# Substitutions in an antibody Fv against a peptidase S24/S26 domain

The starting design is an antibody Fv whose heavy chain (HC) and light chain (LC) both rest against the target, a peptidase S24/S26A/S26B/S26C domain-containing protein from Gammaproteobacteria.

Target: MARQHALWMDVVGGCMAPQLNPGQRVAVINCRFYWPGDIVTFCAWDGQLLVHRMLGYRLKNGHLELVTCADRASKNDVPVRPDQVIGKVVDVNPPSNLLPVSYARRVQAIMRYCQLAWQQTRTRLKI

Starting design: VH: EVQLVESGGGVVQPGRSLRLSCAASGFTFSSYTMHWVRQAPGKGLEWVAVILKDGSFTYYADSVKGRFTISRDNSKSTLYLQMNNLRAEDTAVYYCARLGYGGDPNSVNGPSYFDYWGQGTLVTVSS VL: QSVLTQPPSVSAAPGQKVTISCSGSSSNIGDNGVSWYQQLPGTAPKLLIYDNNKRPSGIPDRFSGSKSGTSATLGITGLQTGDEADYYCGTADYTEQRYVFGGGTKLTVL

Modelled complex:
Amino acid sequence: MARQHALWMDVVGGCMAPQLNPGQRVAVINCRFYWPGDIVTFCAWDGQLLVHRMLGYRLKNGHLELVTCADRASKNDVPVRPDQVIGKVVDVNPPSNLLPVSYARRVQAIMRYCQLAWQQTRTRLKI
Amino acid sequence: EVQLVESGGGVVQPGRSLRLSCAASGFTFSSYTMHWVRQAPGKGLEWVAVILKDGSFTYYADSVKGRFTISRDNSKSTLYLQMNNLRAEDTAVYYCARLGYGGDPNSVNGPSYFDYWGQGTLVTVSS
Amino acid sequence: QSVLTQPPSVSAAPGQKVTISCSGSSSNIGDNGVSWYQQLPGTAPKLLIYDNNKRPSGIPDRFSGSKSGTSATLGITGLQTGDEADYYCGTADYTEQRYVFGGGTKLTVL
Repeated sequence: MARQHALWMDVVGGCMAPQLNPGQRVAVINCRFYWPGDIVTFCAWDGQLLVHRMLGYRLKNGHLELVTCADRASKNDVPVRPDQVIGKVVDVNPPSNLLPVSYARRVQAIMRYCQLAWQQTRTRLKI
Repeated sequence: EVQLVESGGGVVQPGRSLRLSCAASGFTFSSYTMHWVRQAPGKGLEWVAVILKDGSFTYYADSVKGRFTISRDNSKSTLYLQMNNLRAEDTAVYYCARLGYGGDPNSVNGPSYFDYWGQGTLVTVSS
Repeated sequence: QSVLTQPPSVSAAPGQKVTISCSGSSSNIGDNGVSWYQQLPGTAPKLLIYDNNKRPSGIPDRFSGSKSGTSATLGITGLQTGDEADYYCGTADYTEQRYVFGGGTKLTVL
């Protein structure tokens, strides 16, 4: 785990403020798997790099995808393939309360994943 | 000098298909995410579709999902839009547009914007 | 209908100053960088401002941009007859998962 080199990336936008602000830097490590609650950097649907919370995996047509969401958003992102993921955030400079990822935040991510999966199931089964 | 040149527009009947091309030059095409944007006569701009720099992911506006397919050939520096089951409301000038950097390649949460546009190609869908 | 609201037209005399507004929501303008595009008659759009207030190389400093809350503003000083064009604001919306434009503003230089 700690054997990989971190890639430092500059935060230039404020869409995750106040938890992550322009002028901060994030250290990102590519991982084989990510866990609910991790903060991940990935290539979004429009080609920009985003930093959002990982909620869980889903399986679609034999392919694993990450379900991610900004902490403030009411909807999850377009599901993310593993090859779109740069890595998880392991450090923030200057420091922020985004890290360390608490057990409470991991439970919240799991609960939110289940809530979103339930909502999608209800929509697909609409009468 | 960055250049984007669209072609393949014309007049077609509803229900028919057209394939648009966009020839790119003056930059490393394979390093850029590309978009299509259209403009109905006398109207404003409407985003249509995106394809990531390596072609691994595509995404579409709701108005064209299931009918249009964006693709690219990085060896030919060419972007494509396959338009099937055309409707009168698809009548527009179609522009290919290059995604600008939201900062340097190691930046996150940067802005999305189109730094270069082609001259456009007109598609007319009429009975 | 456009997702972002712009006035349909504005006008001013040569040498004067004009502003063009762009109104949106928290999920688009509020959370994301705004860009502005100039479309001269019969031509393709051209990037004028990105990330709220930044100018690409070759754009004179009489063009400026700003954002406050869910609204953005394009400012043009020292108006020239060559500035007659349509102006569009644009931004991403990661909640609705689309790129959105304003309806456009026609600038007339009298």

Numbering is sequential along each chain, and residues without an HC or LC label are the target's. Both chains surround the turn from Trp45 to Gly47, while the third HC loop pairs with the backbone at Asp10, Val12, Gly13 and Leu49. All structures and outcomes here are computed predictions, unverified by experiment.

## HC Gly100 to Ile

This glycine's backbone hydrogen-bonds to Gln48. Isoleucine is predicted to weaken binding and is dropped. It finds no steady partner, and HC Thr33 and HC His35 lose contact with the turn, perhaps because the branched side chain reshapes the loop.

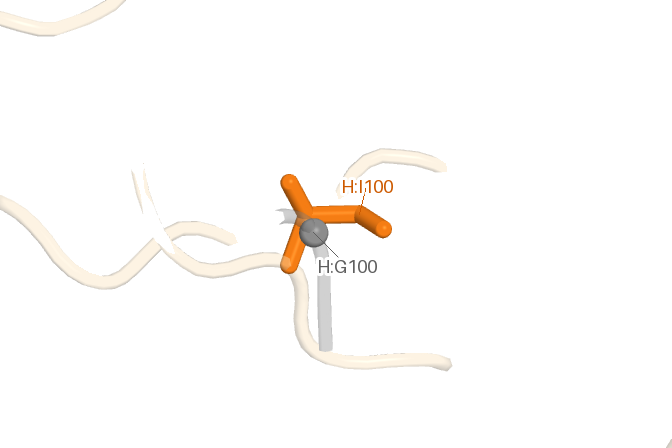
HC Gly100 to Ile, with old in gray and new in orange; target residues, blue in other close-ups, are too distant to appear. In every panel, a dashed line is a polar contact in that particular model; the text counts only contacts that most of the models share.

## HC Gly102 to Leu and HC Gly110 to Thr

HC Gly102 has no steady contact, while HC Gly110 grazes Val12, Gln48 and Leu49. The variant is inferior by the score, so the starting design stays. Threonine lies against Val12 and hydrogen-bonds to Gln48, while leucine touches nothing consistently. Lost glycine flexibility may outweigh those gains.

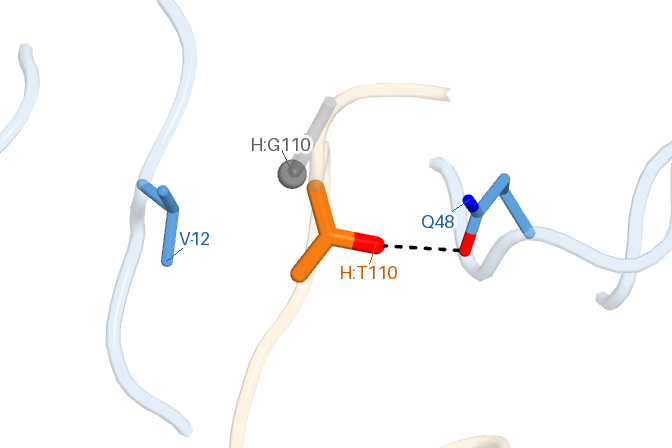
HC Gly110 to Thr, beside Val12 and Gln48.

## HC Pro105 to Ser and LC Gln97 to Glu

The proline brushes Leu49, and the glutamine rests on Trp45 and Val78. Predicted to boost binding, this pair becomes the running best. Serine makes no steady contact, and glutamate keeps both partners. Elsewhere, new contacts include a backbone bond between LC Tyr94 and Val78, although LC Glu96 loses its salt bridge with Lys75. The interface may settle more favorably, but neither substitution can be credited alone.

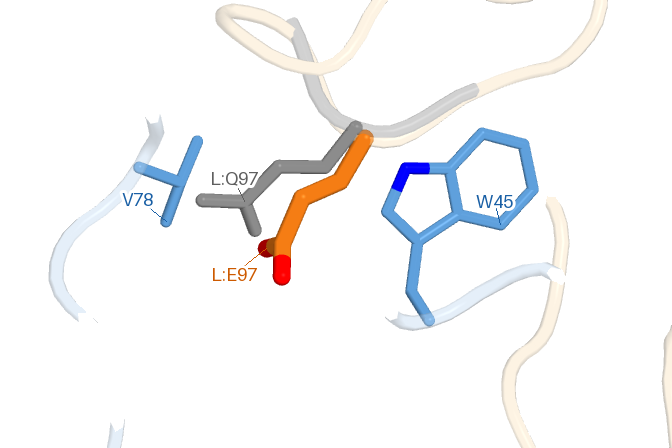
LC Gln97 to Glu near Trp45 and Val78, with the old binder laid onto the new pose.

## LC Asp31 to Ser and LC Asp93 to Asn

LC Asp31 sits against Ala73, and LC Asp93 skims Trp45. Predicted binding is about the same, and neither substitution is kept. The asparagine's backbone bonds to Trp45, possibly offset by serine's looser contact with Ala73 and a lost bond from LC Thr95 to Asn76.

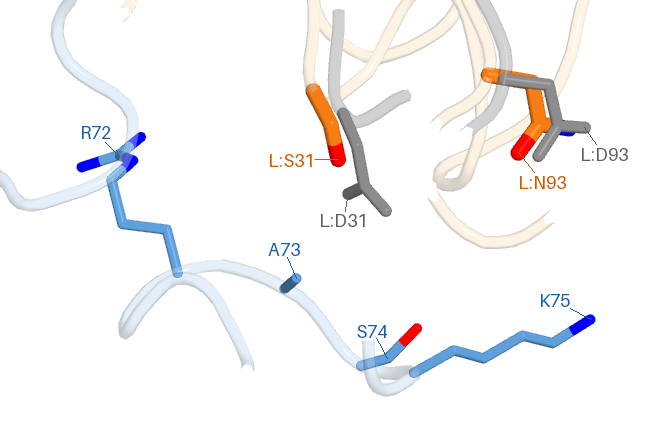
LC Asp31 to Ser and LC Asp93 to Asn, with Arg72 through Lys75.

## HC Leu52 to Gln

The leucine lies against Cys43. Glutamine is predicted to strengthen binding and is carried forward. It retains that contact and hydrogen-bonds to the Ala44 backbone, suggesting that an amide satisfies a polar group that leucine cannot.

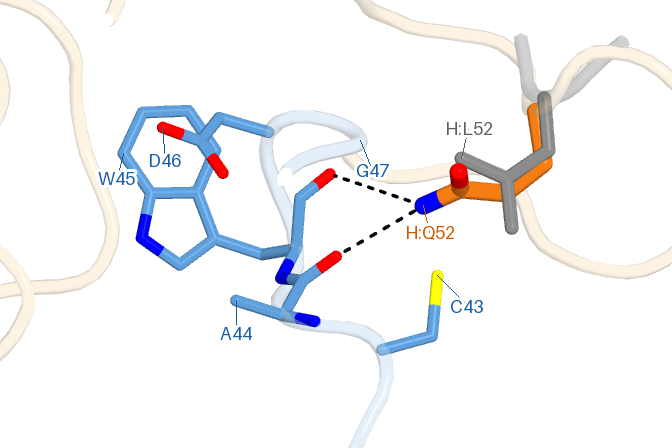
HC Leu52 to Gln, alongside Cys43 through Gly47.

## HC Leu99 to Tyr and LC Ser27 to Gly

Leucine meets Gly47, while serine just reaches Lys75. The variant is roughly level by the score and is set aside. Tyrosine hydrogen-bonds to Asp46 as HC His35 lets go of it, perhaps an even trade. Glycine has no steady contact.

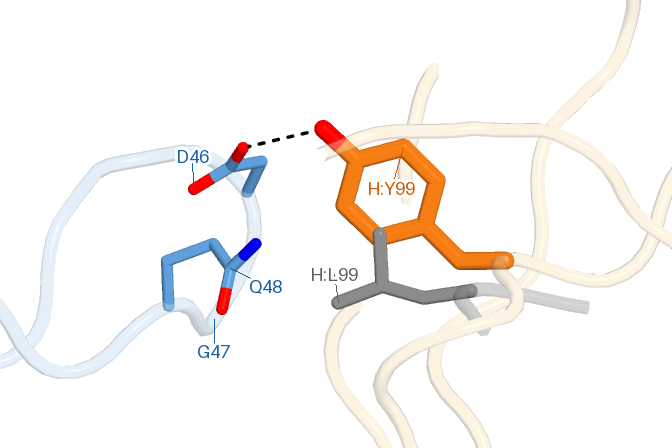
HC Leu99 to Tyr, with Asp46, Gly47 and Gln48.

## HC Gln52 to His and LC Glu97 to Met

The glutamine engages Cys43 and Ala44, the glutamate Trp45 and Val78. With little change in predicted binding, the running best stands. Histidine bonds to the backbones of Ala44, Trp45 and Gly47, and methionine preserves the packing. Bonds lost at LC Asp93 and LC Thr95 may cancel any gain.

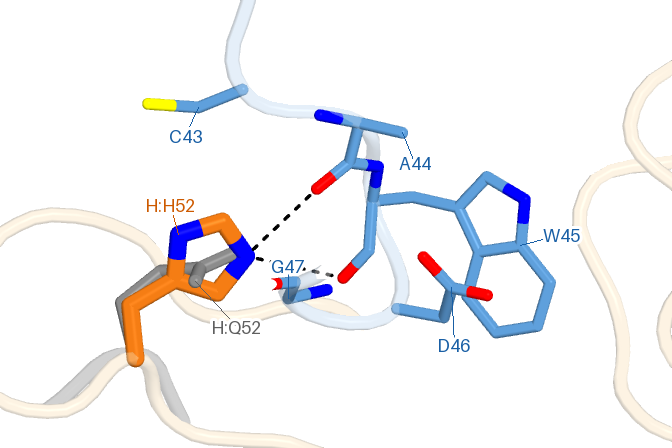
HC Gln52 to His, facing Cys43 through Gly47.

## HC Leu99 to Arg

In the running best, this leucine contacts Gly47. Arginine is predicted to diminish binding greatly and is discarded. It leans on Gln48, while HC Pro111 loses its bond there and HC His35 leaves Asp46. Since bulky tyrosine is tolerated, confining a charge seems a likelier cost than size.

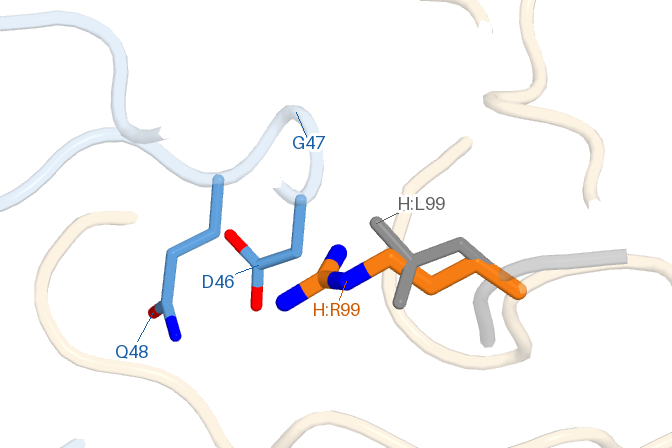
HC Leu99 to Arg, with Asp46, Gly47 and Gln48.

## HC Tyr101 to Gly and HC Ser107 to Arg

Tyrosine lightly touches Gln48, and serine rests on Val12. The variant is superior by the score and becomes the running best. Arginine stays on Val12, glycine has no steady partner, and HC Gln52 leaves Cys43. These contacts do not explain the gain.

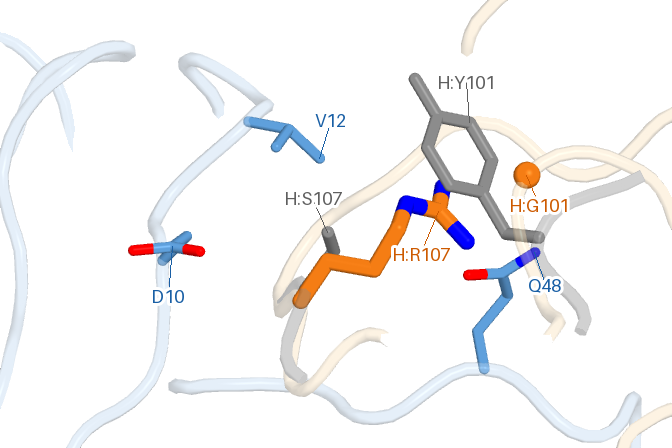
HC Ser107 to Arg and HC Tyr101 to Gly, with Asp10, Val12 and Gln48.

## HC Asn109 to His and LC Thr95 to Asn

HC Asn109 nestles against Cys15 and bonds to the backbones of Gly13, Leu49 and Val51. LC Thr95 touches Lys75 and bonds to Asn76. The pair is predicted to weaken binding sharply and is dropped. These contacts all persist, and histidine adds Leu50. Its ring may crowd a snug site, though the contacts establish no cause.

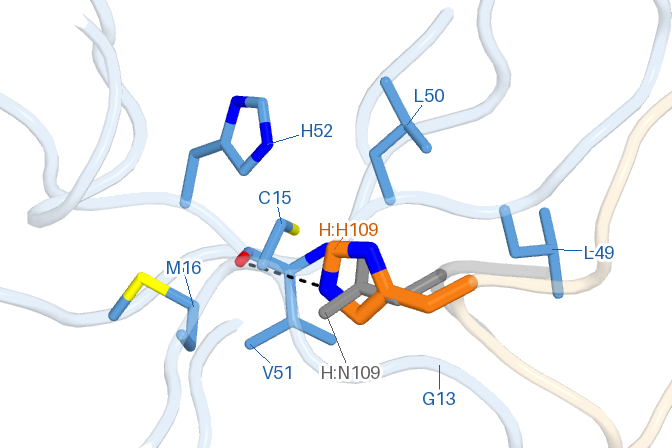
HC Asn109 to His, among Gly13, Cys15 and Leu49 through His52.

## HC Ser112 to Arg

The serine hydrogen-bonds to Asp46 and Gln48. Far inferior by the score, arginine is not retained. It forms a salt bridge with Asp46, but LC Tyr94 loses Ala44 and LC Ser26 loses Ser74. Accommodating the long side chain probably disturbs the wider fit.

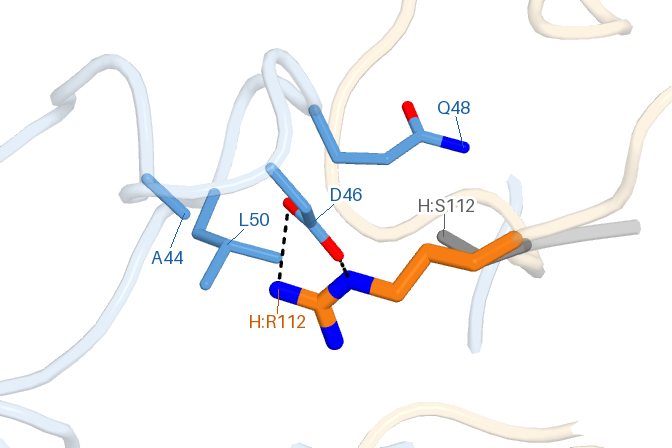
HC Ser112 to Arg, with Ala44, Asp46, Gln48 and Leu50.

## HC Phe57 to Trp

Phenylalanine lies across Arg81, Asp83 and Gln84. Predicted binding hardly moves, so phenylalanine stays. Tryptophan keeps Arg81 and Asp83 but misses Gln84, and its larger ring apparently adds nothing.

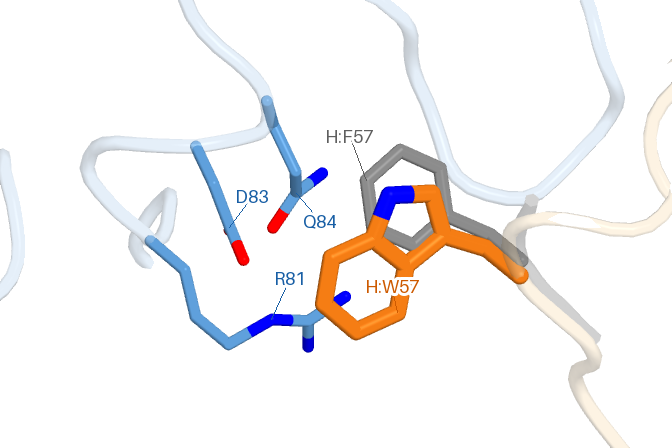
HC Phe57 to Trp, near Arg81, Asp83 and Gln84.

## HC Val50 to Gln and LC Arg98 to Lys

Valine sits against Trp45 and Asp46, while arginine grazes Trp45. This variant is predicted to diminish binding substantially and is discarded. Glutamine adds a bond to the Trp45 backbone, and lysine remains peripheral. Burying an amide may cost more than that bond repays, although the substitutions are not tested separately.

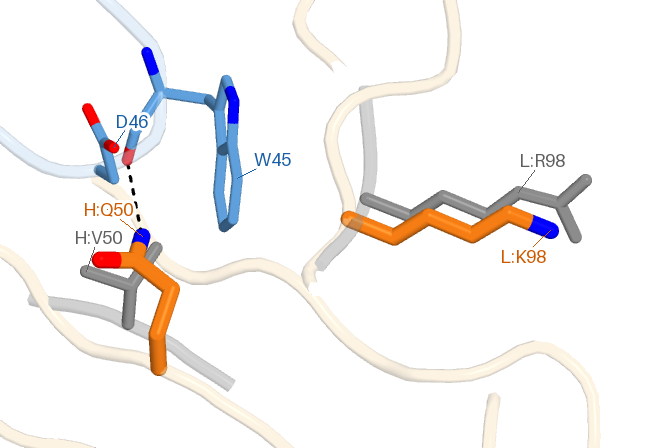
HC Val50 to Gln and LC Arg98 to Lys, with Trp45 and Asp46.

## HC Thr33 to Asp and HC Pro111 to Arg

Threonine contacts Gly47, and the proline's backbone bonds to Gln48. By the score the variant is far inferior, leaving the running best in place. Aspartate only skims the turn, while arginine preserves the backbone bond. Repulsion from Asp46 or lost proline rigidity could be responsible.

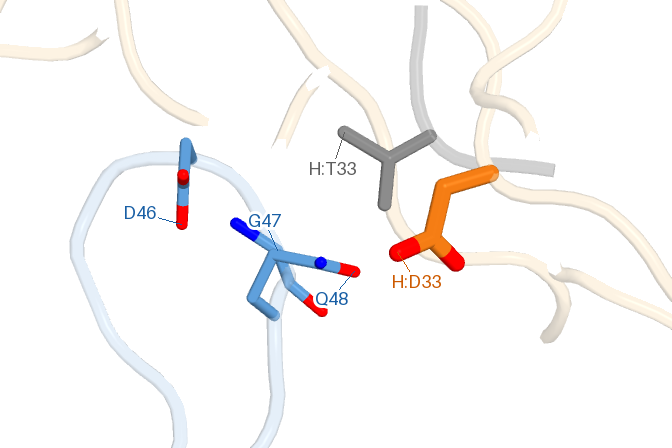
HC Thr33 to Asp, near Asp46, Gly47 and Gln48.

## HC His35 to Gln

The histidine touches Asp46 and bonds to its backbone. Binding is predicted to stay much the same, and histidine is retained. Glutamine makes no steady contact, so losing the histidine's bond probably does not by itself explain the earlier setbacks.

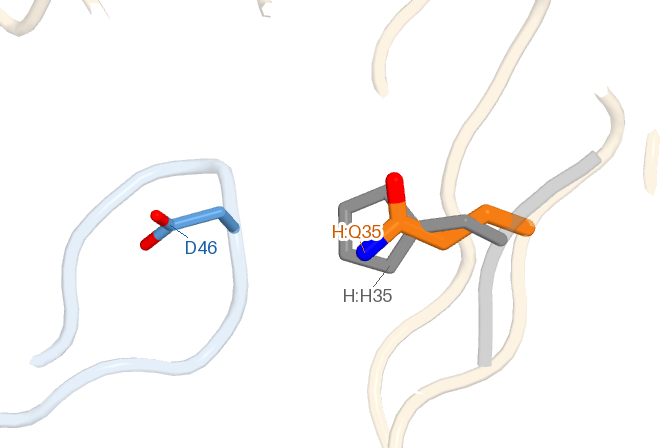
HC His35 to Gln, with Asp46.

## The final design and what the target favors

The overall best combines HC Leu52 to Gln, HC Tyr101 to Gly, HC Pro105 to Ser, HC Ser107 to Arg and LC Gln97 to Glu. It is far superior to the start by the score, and its interface is confidently modelled.

Final design: VH: EVQLVESGGGVVQPGRSLRLSCAASGFTFSSYTMHWVRQAPGKGLEWVAVIQKDGSFTYYADSVKGRFTISRDNSKSTLYLQMNNLRAEDTAVYYCARLGGGGDSNRVNGPSYFDYWGQGTLVTVSS VL: QSVLTQPPSVSAAPGQKVTISCSGSSSNIGDNGVSWYQQLPGTAPKLLIYDNNKRPSGIPDRFSGSKSGTSATLGITGLQTGDEADYYCGTADYTEERYVFGGGTKLTVL

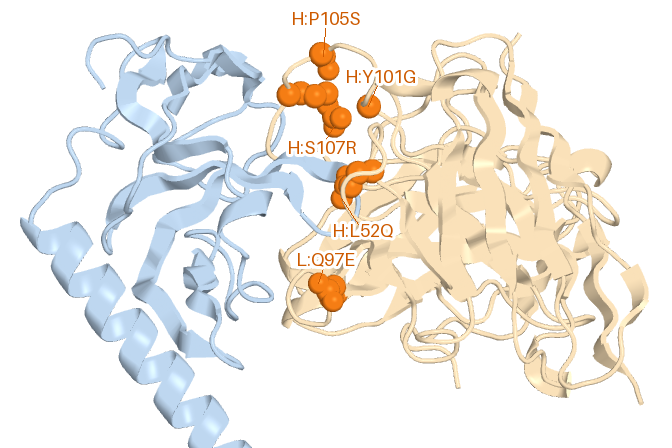
The final complex, with the target pale blue, the binder pale orange and substituted side chains as orange spheres.

The predictions favor a binder that holds two patches. Aromatic and nonpolar side chains at HC Trp47, HC Val50, HC Tyr59 and LC Tyr94 surround Trp45, with a hydrogen-bonding residue at HC position 52 meeting the nearby backbone. At the other patch, nonpolar HC Val108 and compact, polar HC Asn109 pair with the backbone around Val12 and Leu49.

They also favor keeping HC Gly100, an uncharged residue at HC position 99 and a small polar one at HC position 112. Arginine is accommodated beside Val12 but disfavored against Asp46 and Gln48. Paired substitutions argue, less certainly, against enlarging HC Asn109, making HC Val50 polar, or charging HC Thr33 and HC Pro111. An added hydrogen bond or salt bridge does not ensure stronger predicted binding.